# Changing a nanobody's contacts with a Rozella allomycis phosphopantetheinyl transferase-like domain, round by round

The target is a 4'-phosphopantetheinyl transferase superfamily domain-containing protein from Rozella allomycis.

Target sequence: MNLKPIMKIPVTEGLVDLAMLLGIGTDLLCLRRFFDICQRRGADRVARKILSEREFAEYLKKGKDGWRYLASRFSVKEAAYKAMYPDKILELKMVSYVIGSAKPQIFVKGINNIYRFHASVSHDADMLSSFVVVEKDTTNDVQ

Starting nanobody, numbered sequentially like the target: QVQLQESGGGLVQPGGSLRLSCAASGTTRPLQLVGWYRQAPGKERELVASIFIGGNTYYAESVEGRFTISRDNVKNTLYLQMNSLKPEDTAMYYCRDFETDSWGQGTQVTVSS

In silico complex, binder last:
Amino acid sequence: MNLKPIMKIPVTEGLVDLAMLLGIGTDLLCLRRFFDICQRRGADRVARKILSEREFAEYLKKGKDGWRYLASRFSVKEAAYKAMYPDKILELKMVSYVIGSAKPQIFVKGINNIYRFHASVSHDADMLSSFVVVEKDTTNDVQ
Amino acid sequence: QVQLQESGGGLVQPGGSLRLSCAASGTTRPLQLVGWYRQAPGKERELVASIFIGGNTYYAESVEGRFTISRDNVKNTLYLQMNSLKPEDTAMYYCRDFETDSWGQGTQVTVSS
């Protein structure tokens, strides 16, 4: 297949920020069902399976609220997975979702220099929802 | 490749203070998630504190209220201010970049009367 470039990109003053929406993922989680899973399997075992090292350190400080911490992180990771699939298959431990005094942040080990992730979590009563948007910096793919 | 160099360790009396520094080189971009670990003889390495580029922090319960992590994105340097030091804080302290799993060589902190 011989496709020749037929378009020249005009060079203008200033920087061109080339970011492309790669995907969107959502997840809806029943807190009561998730609590039951944690009670049956043991919250620490669930934590070891799904949490990054950074998140696990924080989880250990949550005490009796640990299962709620796990629920939110699991849901965000499911949403992130859906947002990246099939371009990248995310593993649970690659993802860290952190809430603190600053704006909530999502970190995905090894790819933060290429992709930008935005996450939001909400809950009401027994339901928790997560929404993840991922953008790809297309500057490296152009040319 | 990111390279990390710790400094500021030493011998201090209980109740004293030290400030550790971790200079990053091999990159011009600020590091996304960085932290301090410590390892006492015969023990496993533990995460002491970490900080995201956006400012969100973590502290191990054993150091919370006594240690403060901060960063200077212009100098690409990570700091750990350690106050009210106890003998239990005696360890080799390491800086880590979580993105690349780069580690420094460590700086020794010894708290002894």

All structures and binding effects here were computed, with a model's view of the interface standing in for any measurement.

## Round 1: G55D and Y59F

Both changes fall in the binder's CDR2. With them, the nanobody is predicted to bind far worse than the starting design, which stayed the incumbent. G55 had only grazed the target's A102 and Q105, while Y59 gave K61 a hydrogen bond from its backbone. The model found no reliable placement for the variant, so its new contacts are unknown. Aspartate adds bulk and charge where glycine had neither, which may have contributed, but the pair was never separated.

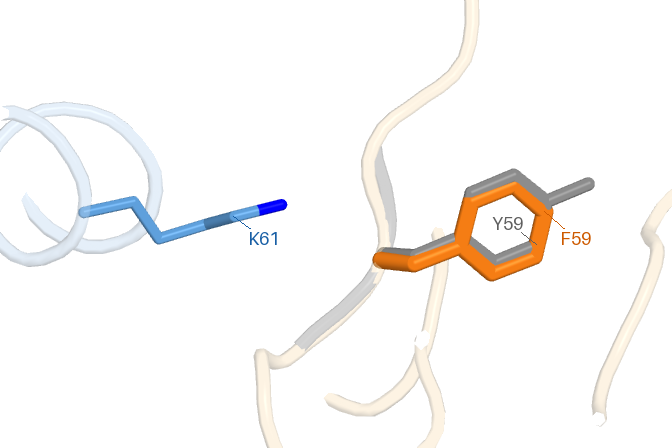
Y59F near target residue K61, with the old side chain gray, the new one orange and the target blue, the variant being laid onto the earlier design's pose. These views use one predicted model apiece and draw its polar contacts as dashes; the discussion ignores those that don't recur across predictions.

## Round 2: G54P, Y59L and R96N

Two changes in CDR2 and one in CDR3 gave a variant predicted to bind much more weakly than the incumbent, so none was kept. The binder's R96 had formed a salt bridge with the target's E53, although it also sat near the like-charged K109. Asparagine has no charge to offer E53, a plausible part of the loss. G54 had made only slight contact with A102 and Q105. Again no trustworthy pose emerged, and the three effects can't be divided.

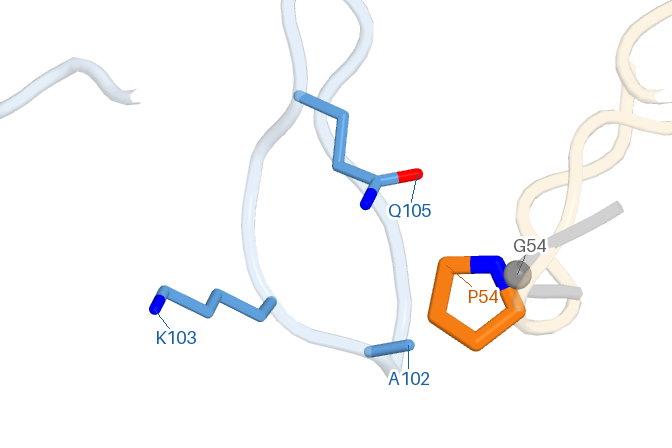
G54P near target residues A102, K103 and Q105.

## Round 3: F52S and E99T

This pair, one change in CDR2 and one in CDR3, is predicted to bind better, and it became the incumbent. F52 had packed on the target's V98, Q105 and F107; S52 kept the F107 contact and hydrogen-bonded to Q105. E99 had bonded to N112 and to the backbone of G110, I111 and N112, whereas T99 kept just one backbone-to-backbone bond with G110. Elsewhere, the binder's R29 gained a hydrogen bond to N113 and L33 reached V98, while F98 lost F107. A small polar serine probably suits Q105, but the contacts don't show why giving up E99's bonds was tolerated.

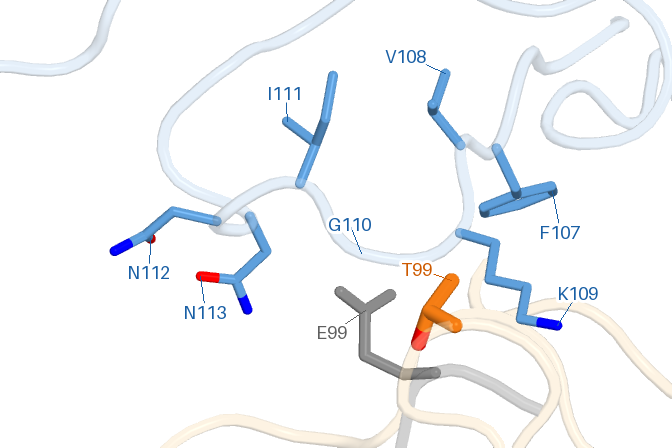
E99T near target residues F107 to N113.

## Round 4: R29P, Y58K and Y59L

Changing R29 in CDR1 together with Y58 and Y59 in CDR2 is predicted to make binding far weaker, and the incumbent stood. R29 had hydrogen-bonded to N113, and Y58 had packed on the target's R54, A57, E58 and K61. No dependable pose was found for the variant. Lysine would bring a positive charge towards R54 and K61, a likely source of repulsion, though the other two changes may also have done harm.

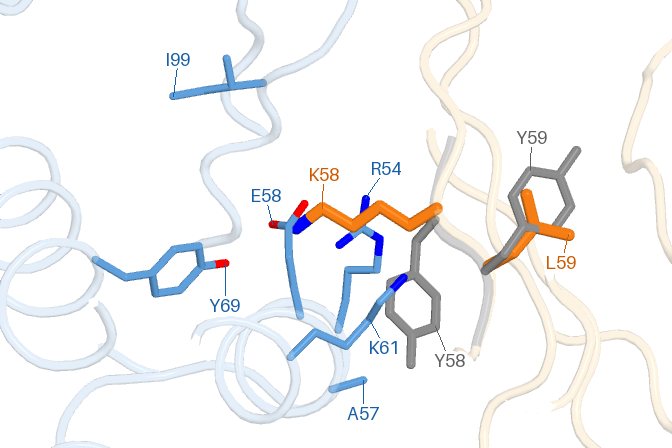
Y58K and Y59L near target residues R54, A57, E58 and K61, laid onto the earlier design's pose.

## Round 5: I53F, Y59N and T99I

The three changes together are predicted to bind about as well as the incumbent, which was retained. In CDR3, I99 gained packing on the target's F107 and N112 and kept the backbone bond to G110. In CDR2, F53 made less of F107 than I53 had, and N59 preserved the backbone bond to K61. R29's bond to N113 disappeared. Greasy contact gained at 99 may have been offset by these losses.

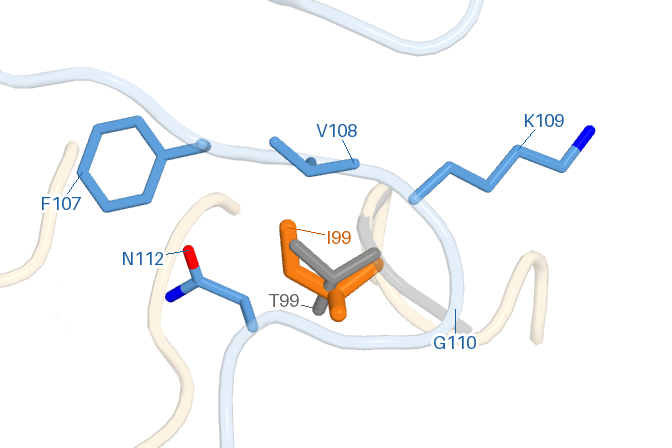
T99I near target residues F107, G110 and N112.

## Round 6: T57D, Y59R and T99Y

With two changes in CDR2 and one in CDR3, the variant is predicted to bind far more weakly, so the incumbent remained. On paper its contacts look richer: Y99 packed on the target's I111, N112 and N113 and hydrogen-bonded to their backbones, while keeping the G110 bond. R59 still made the backbone bond to K61, and D57 merely brushed R54, as T57 had. The listed contacts don't explain the drop.

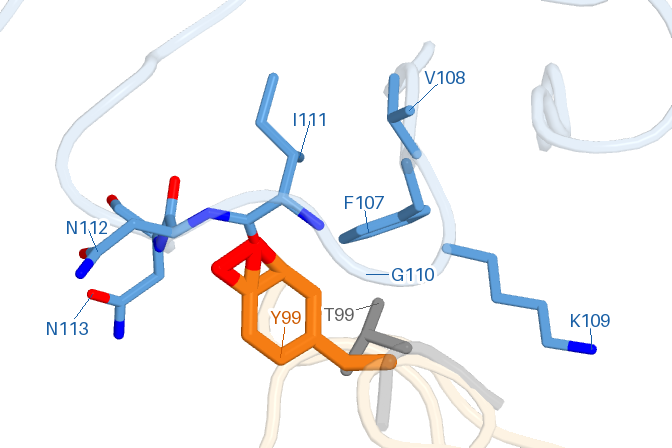
T99Y near target residues F107 to N113.

## Round 7: S50Q and N56A

These two CDR2 changes are predicted to bind worse than the incumbent and were dropped. Q50 kept S50's hydrogen bond to the target's R54 and added packing there. N56, by contrast, had bonded to the backbone of S101, A102 and K103; A56 made none of those bonds and only skimmed the loop. Alanine's lack of a polar side chain probably accounts for much of the loss, though S52 also lost its bond to Q105.

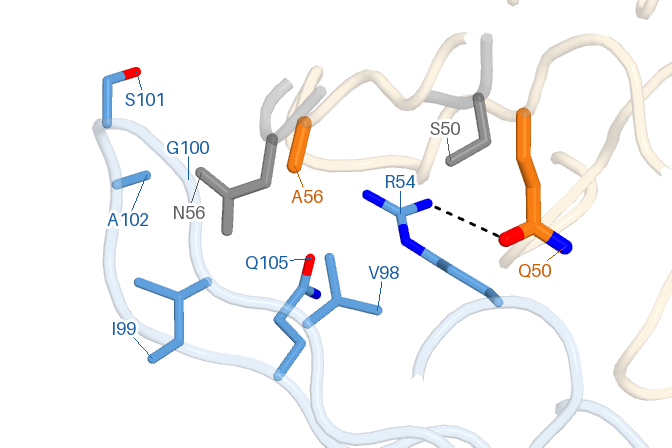
S50Q and N56A near target residues R54 and V98 to A102.

## Round 8: I53V and Y58F

Here two CDR2 residues changed, and the result is predicted to bind more tightly, making it the new incumbent. V53 still packed on the target's F107, and F58 still packed on R54, A57, E58 and K61. Y58's hydroxyl had no recorded hydrogen bond, so phenylalanine may simply have kept the useful ring and shed an unsatisfied polar group. Which change helped, or whether both did, is unresolved.

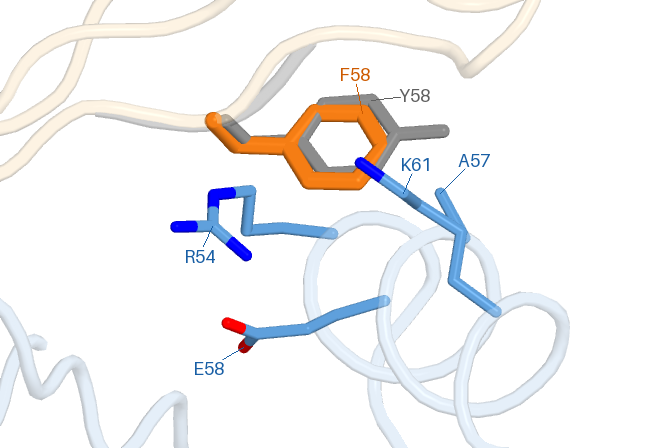
Y58F near target residues R54, A57, E58 and K61.

## Round 9: G54D and F58H

This CDR2 pair is predicted to bind much worse, leaving the incumbent in place. G54 had given Q105 a backbone hydrogen bond, and F58 had packed across R54, A57, E58 and K61 of the target. The model offered no pose worth trusting for the replacement. Histidine is more polar than phenylalanine and so perhaps a poorer partner for that packing, but D54 could equally be to blame.

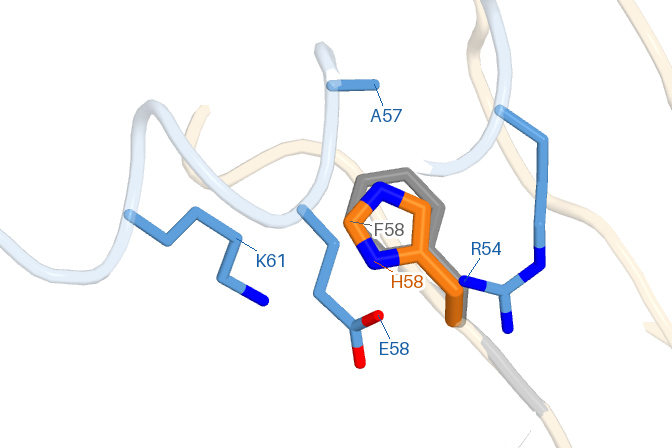
F58H near target residues R54, A57, E58 and K61.

## Round 10: S52K and Y59M

Both in CDR2, these changes are predicted to weaken binding severely, and neither was carried forward. S52 had hydrogen-bonded to the target's Q105 and packed on F107; Y59 had supplied its backbone bond to K61. The variant's placement was too uncertain to read. A long, charged lysine is probably a poor replacement for a small serine against F107, though M59 may share the blame.

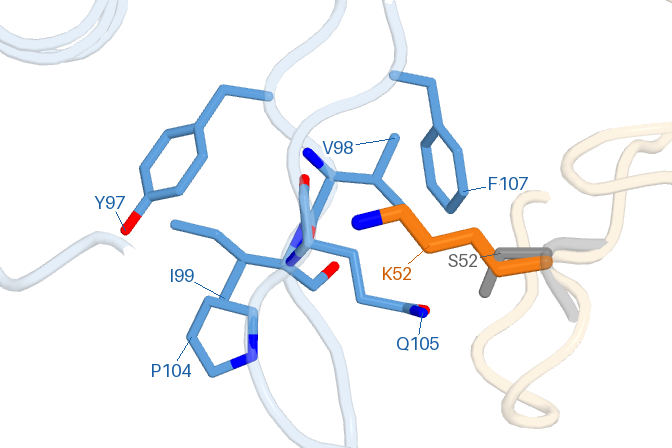
S52K near target residues V98, Q105 and F107, laid onto the earlier design's pose.

## Round 11: S52N and G54S

Two neighbouring parts of CDR2 changed, and the variant is predicted to bind far worse than the incumbent, which held. S52 and G54 had both hydrogen-bonded to the target's Q105, the latter through its backbone. Without a credible pose, it's unclear whether either bond survived. Both new side chains are larger, so crowding is possible, but the contacts can't confirm it.

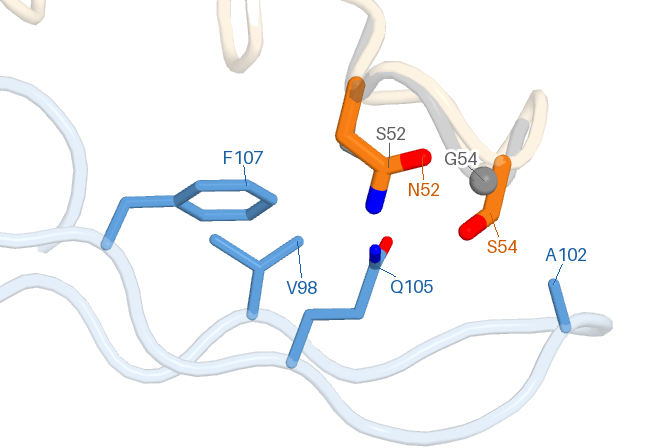
S52N and G54S near target residues V98, A102, Q105 and F107, laid onto the earlier design's pose.

## Round 12: S52N and D101T

With S52N now joined by a CDR3 change, the nanobody is predicted to bind much more weakly, and the incumbent was unchanged. D101 had formed a salt bridge with the target's K109. Threonine carries no charge, so that attraction would be lost, a likely cost. S52N had also been present in the previous failure, but neither round tested it alone, and this one gave no clear pose either.

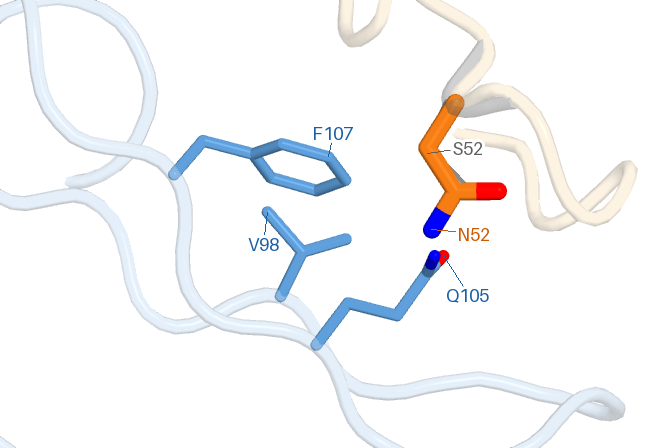
S52N near target residues V98, Q105 and F107, laid onto the earlier design's pose.

## Round 13: S50G and T57N

These CDR2 changes are predicted to bind far worse, so the incumbent carried on. S50 had hydrogen-bonded to the target's R54, which T57 only just touched. Glycine has no side chain with which to make that bond, a reasonable suspect. The model's uncertainty about the pose leaves N57's part unknown.

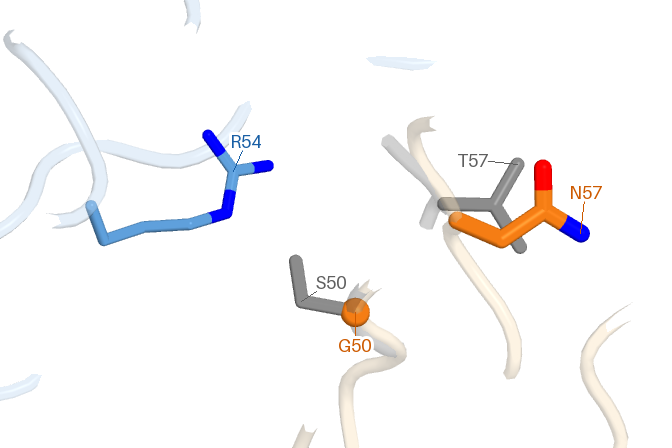
S50G and T57N near target residue R54, laid onto the earlier design's pose.

## Round 14: S52P and N56G

The variant, changed twice in CDR2, is predicted to bind less well than the incumbent and was set aside. P52 packed on the target's V98 and F107 but lost the hydrogen bond to Q105. G56 lost N56's bonds to the backbone of S101, A102 and K103, keeping only faint contact. As with alanine, the missing polar side chain probably hurt, with P52 a possible contributor.

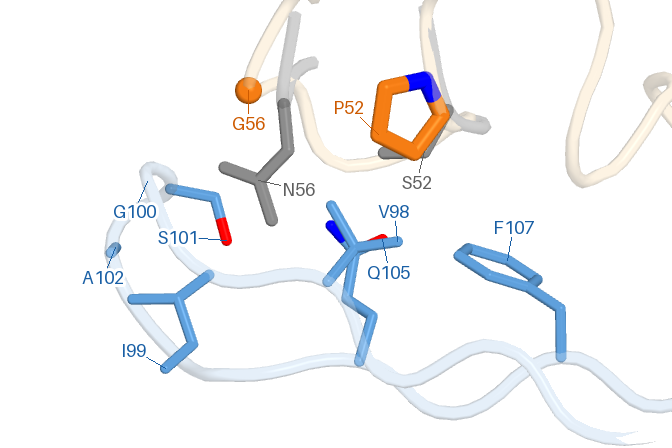
S52P and N56G near target residues V98 to A102, Q105 and F107.

## Round 15: G54N, T57L and T99L

Two CDR2 changes and one in CDR3 produced a variant predicted to bind better, and it replaced the incumbent. N54 packed on the target's A102 and Q105 and hydrogen-bonded to Q105 and the backbone of K103. L99 packed on F107 while keeping the backbone bond to G110; L57 touched R54 no more than T57 had. S52's bond to Q105 and V53's packing on F107 were lost. New polar contacts at 54 and greasy contact at 99 are the likeliest gains, though the three changes were not tested apart.

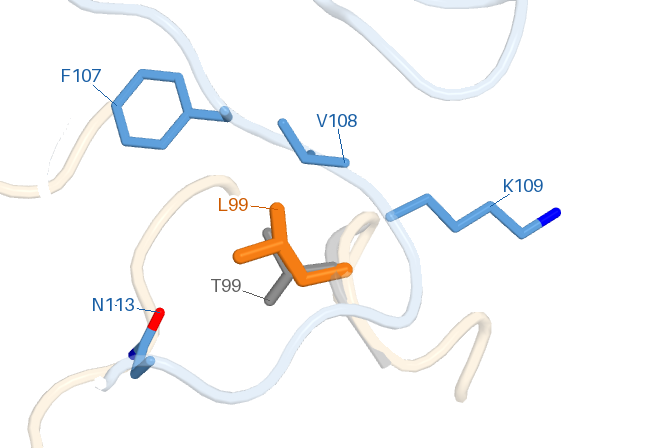
T99L near target residues F107, K109 and N113.

## The design after the last round

The round 15 variant is the overall best, predicted to bind far better than the starting nanobody. It carries F52S, I53V, G54N, T57L, Y58F and E99L.

Final nanobody: QVQLQESGGGLVQPGGSLRLSCAASGTTRPLQLVGWYRQAPGKERELVASISVNGNLFYAESVEGRFTISRDNVKNTLYLQMNSLKPEDTAMYYCRDFLTDSWGQGTQVTVSS

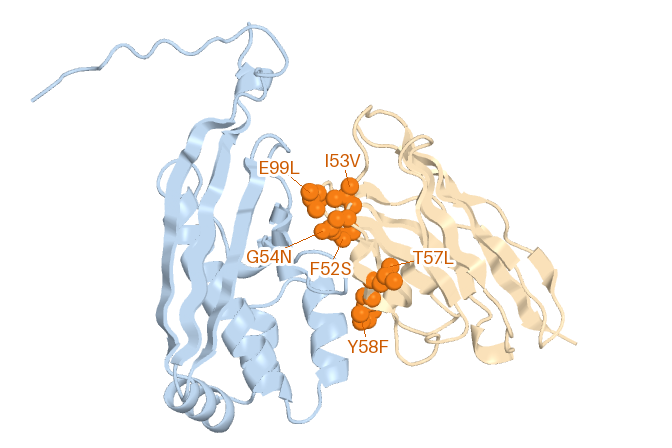
The whole final complex, with the target pale blue, the binder pale orange and the side chains that differ from the start shown as orange spheres.

## What this target wants from a binder

The predictions favor an asparagine at binder position 56, where its side chain can bond to the backbone of the target's 100–103 loop. Alanine and glycine there both came with weaker predicted binding, each alongside another change.

At 58, they favor a flat aromatic ring over R54, A57, E58 and K61. Phenylalanine appeared in an improved design; lysine and histidine appeared in failures.

Against F107, position 99 seems to suit a mid-sized greasy side chain. Leucine came with a gain and isoleucine with no change, while tyrosine's extra contacts came with a large loss. Position 52 is best kept as a small serine: lysine, asparagine and proline all arrived in weaker variants.

Position 54 is sensitive. Asparagine was in a winning set, but proline, aspartate and serine were in losing ones. At 50, serine's bond to R54 looks worth keeping, since neither glutamine nor glycine came with a gain.

Charges should stay paired: R96 with E53, E64 with K61, and D101 with K109. The predictions advise against neutralizing R96 or D101, though neither was tested alone, and E64 was never changed. Y59 is also safest left alone, as no replacement came with a gain, even where its backbone bond to K61 survived.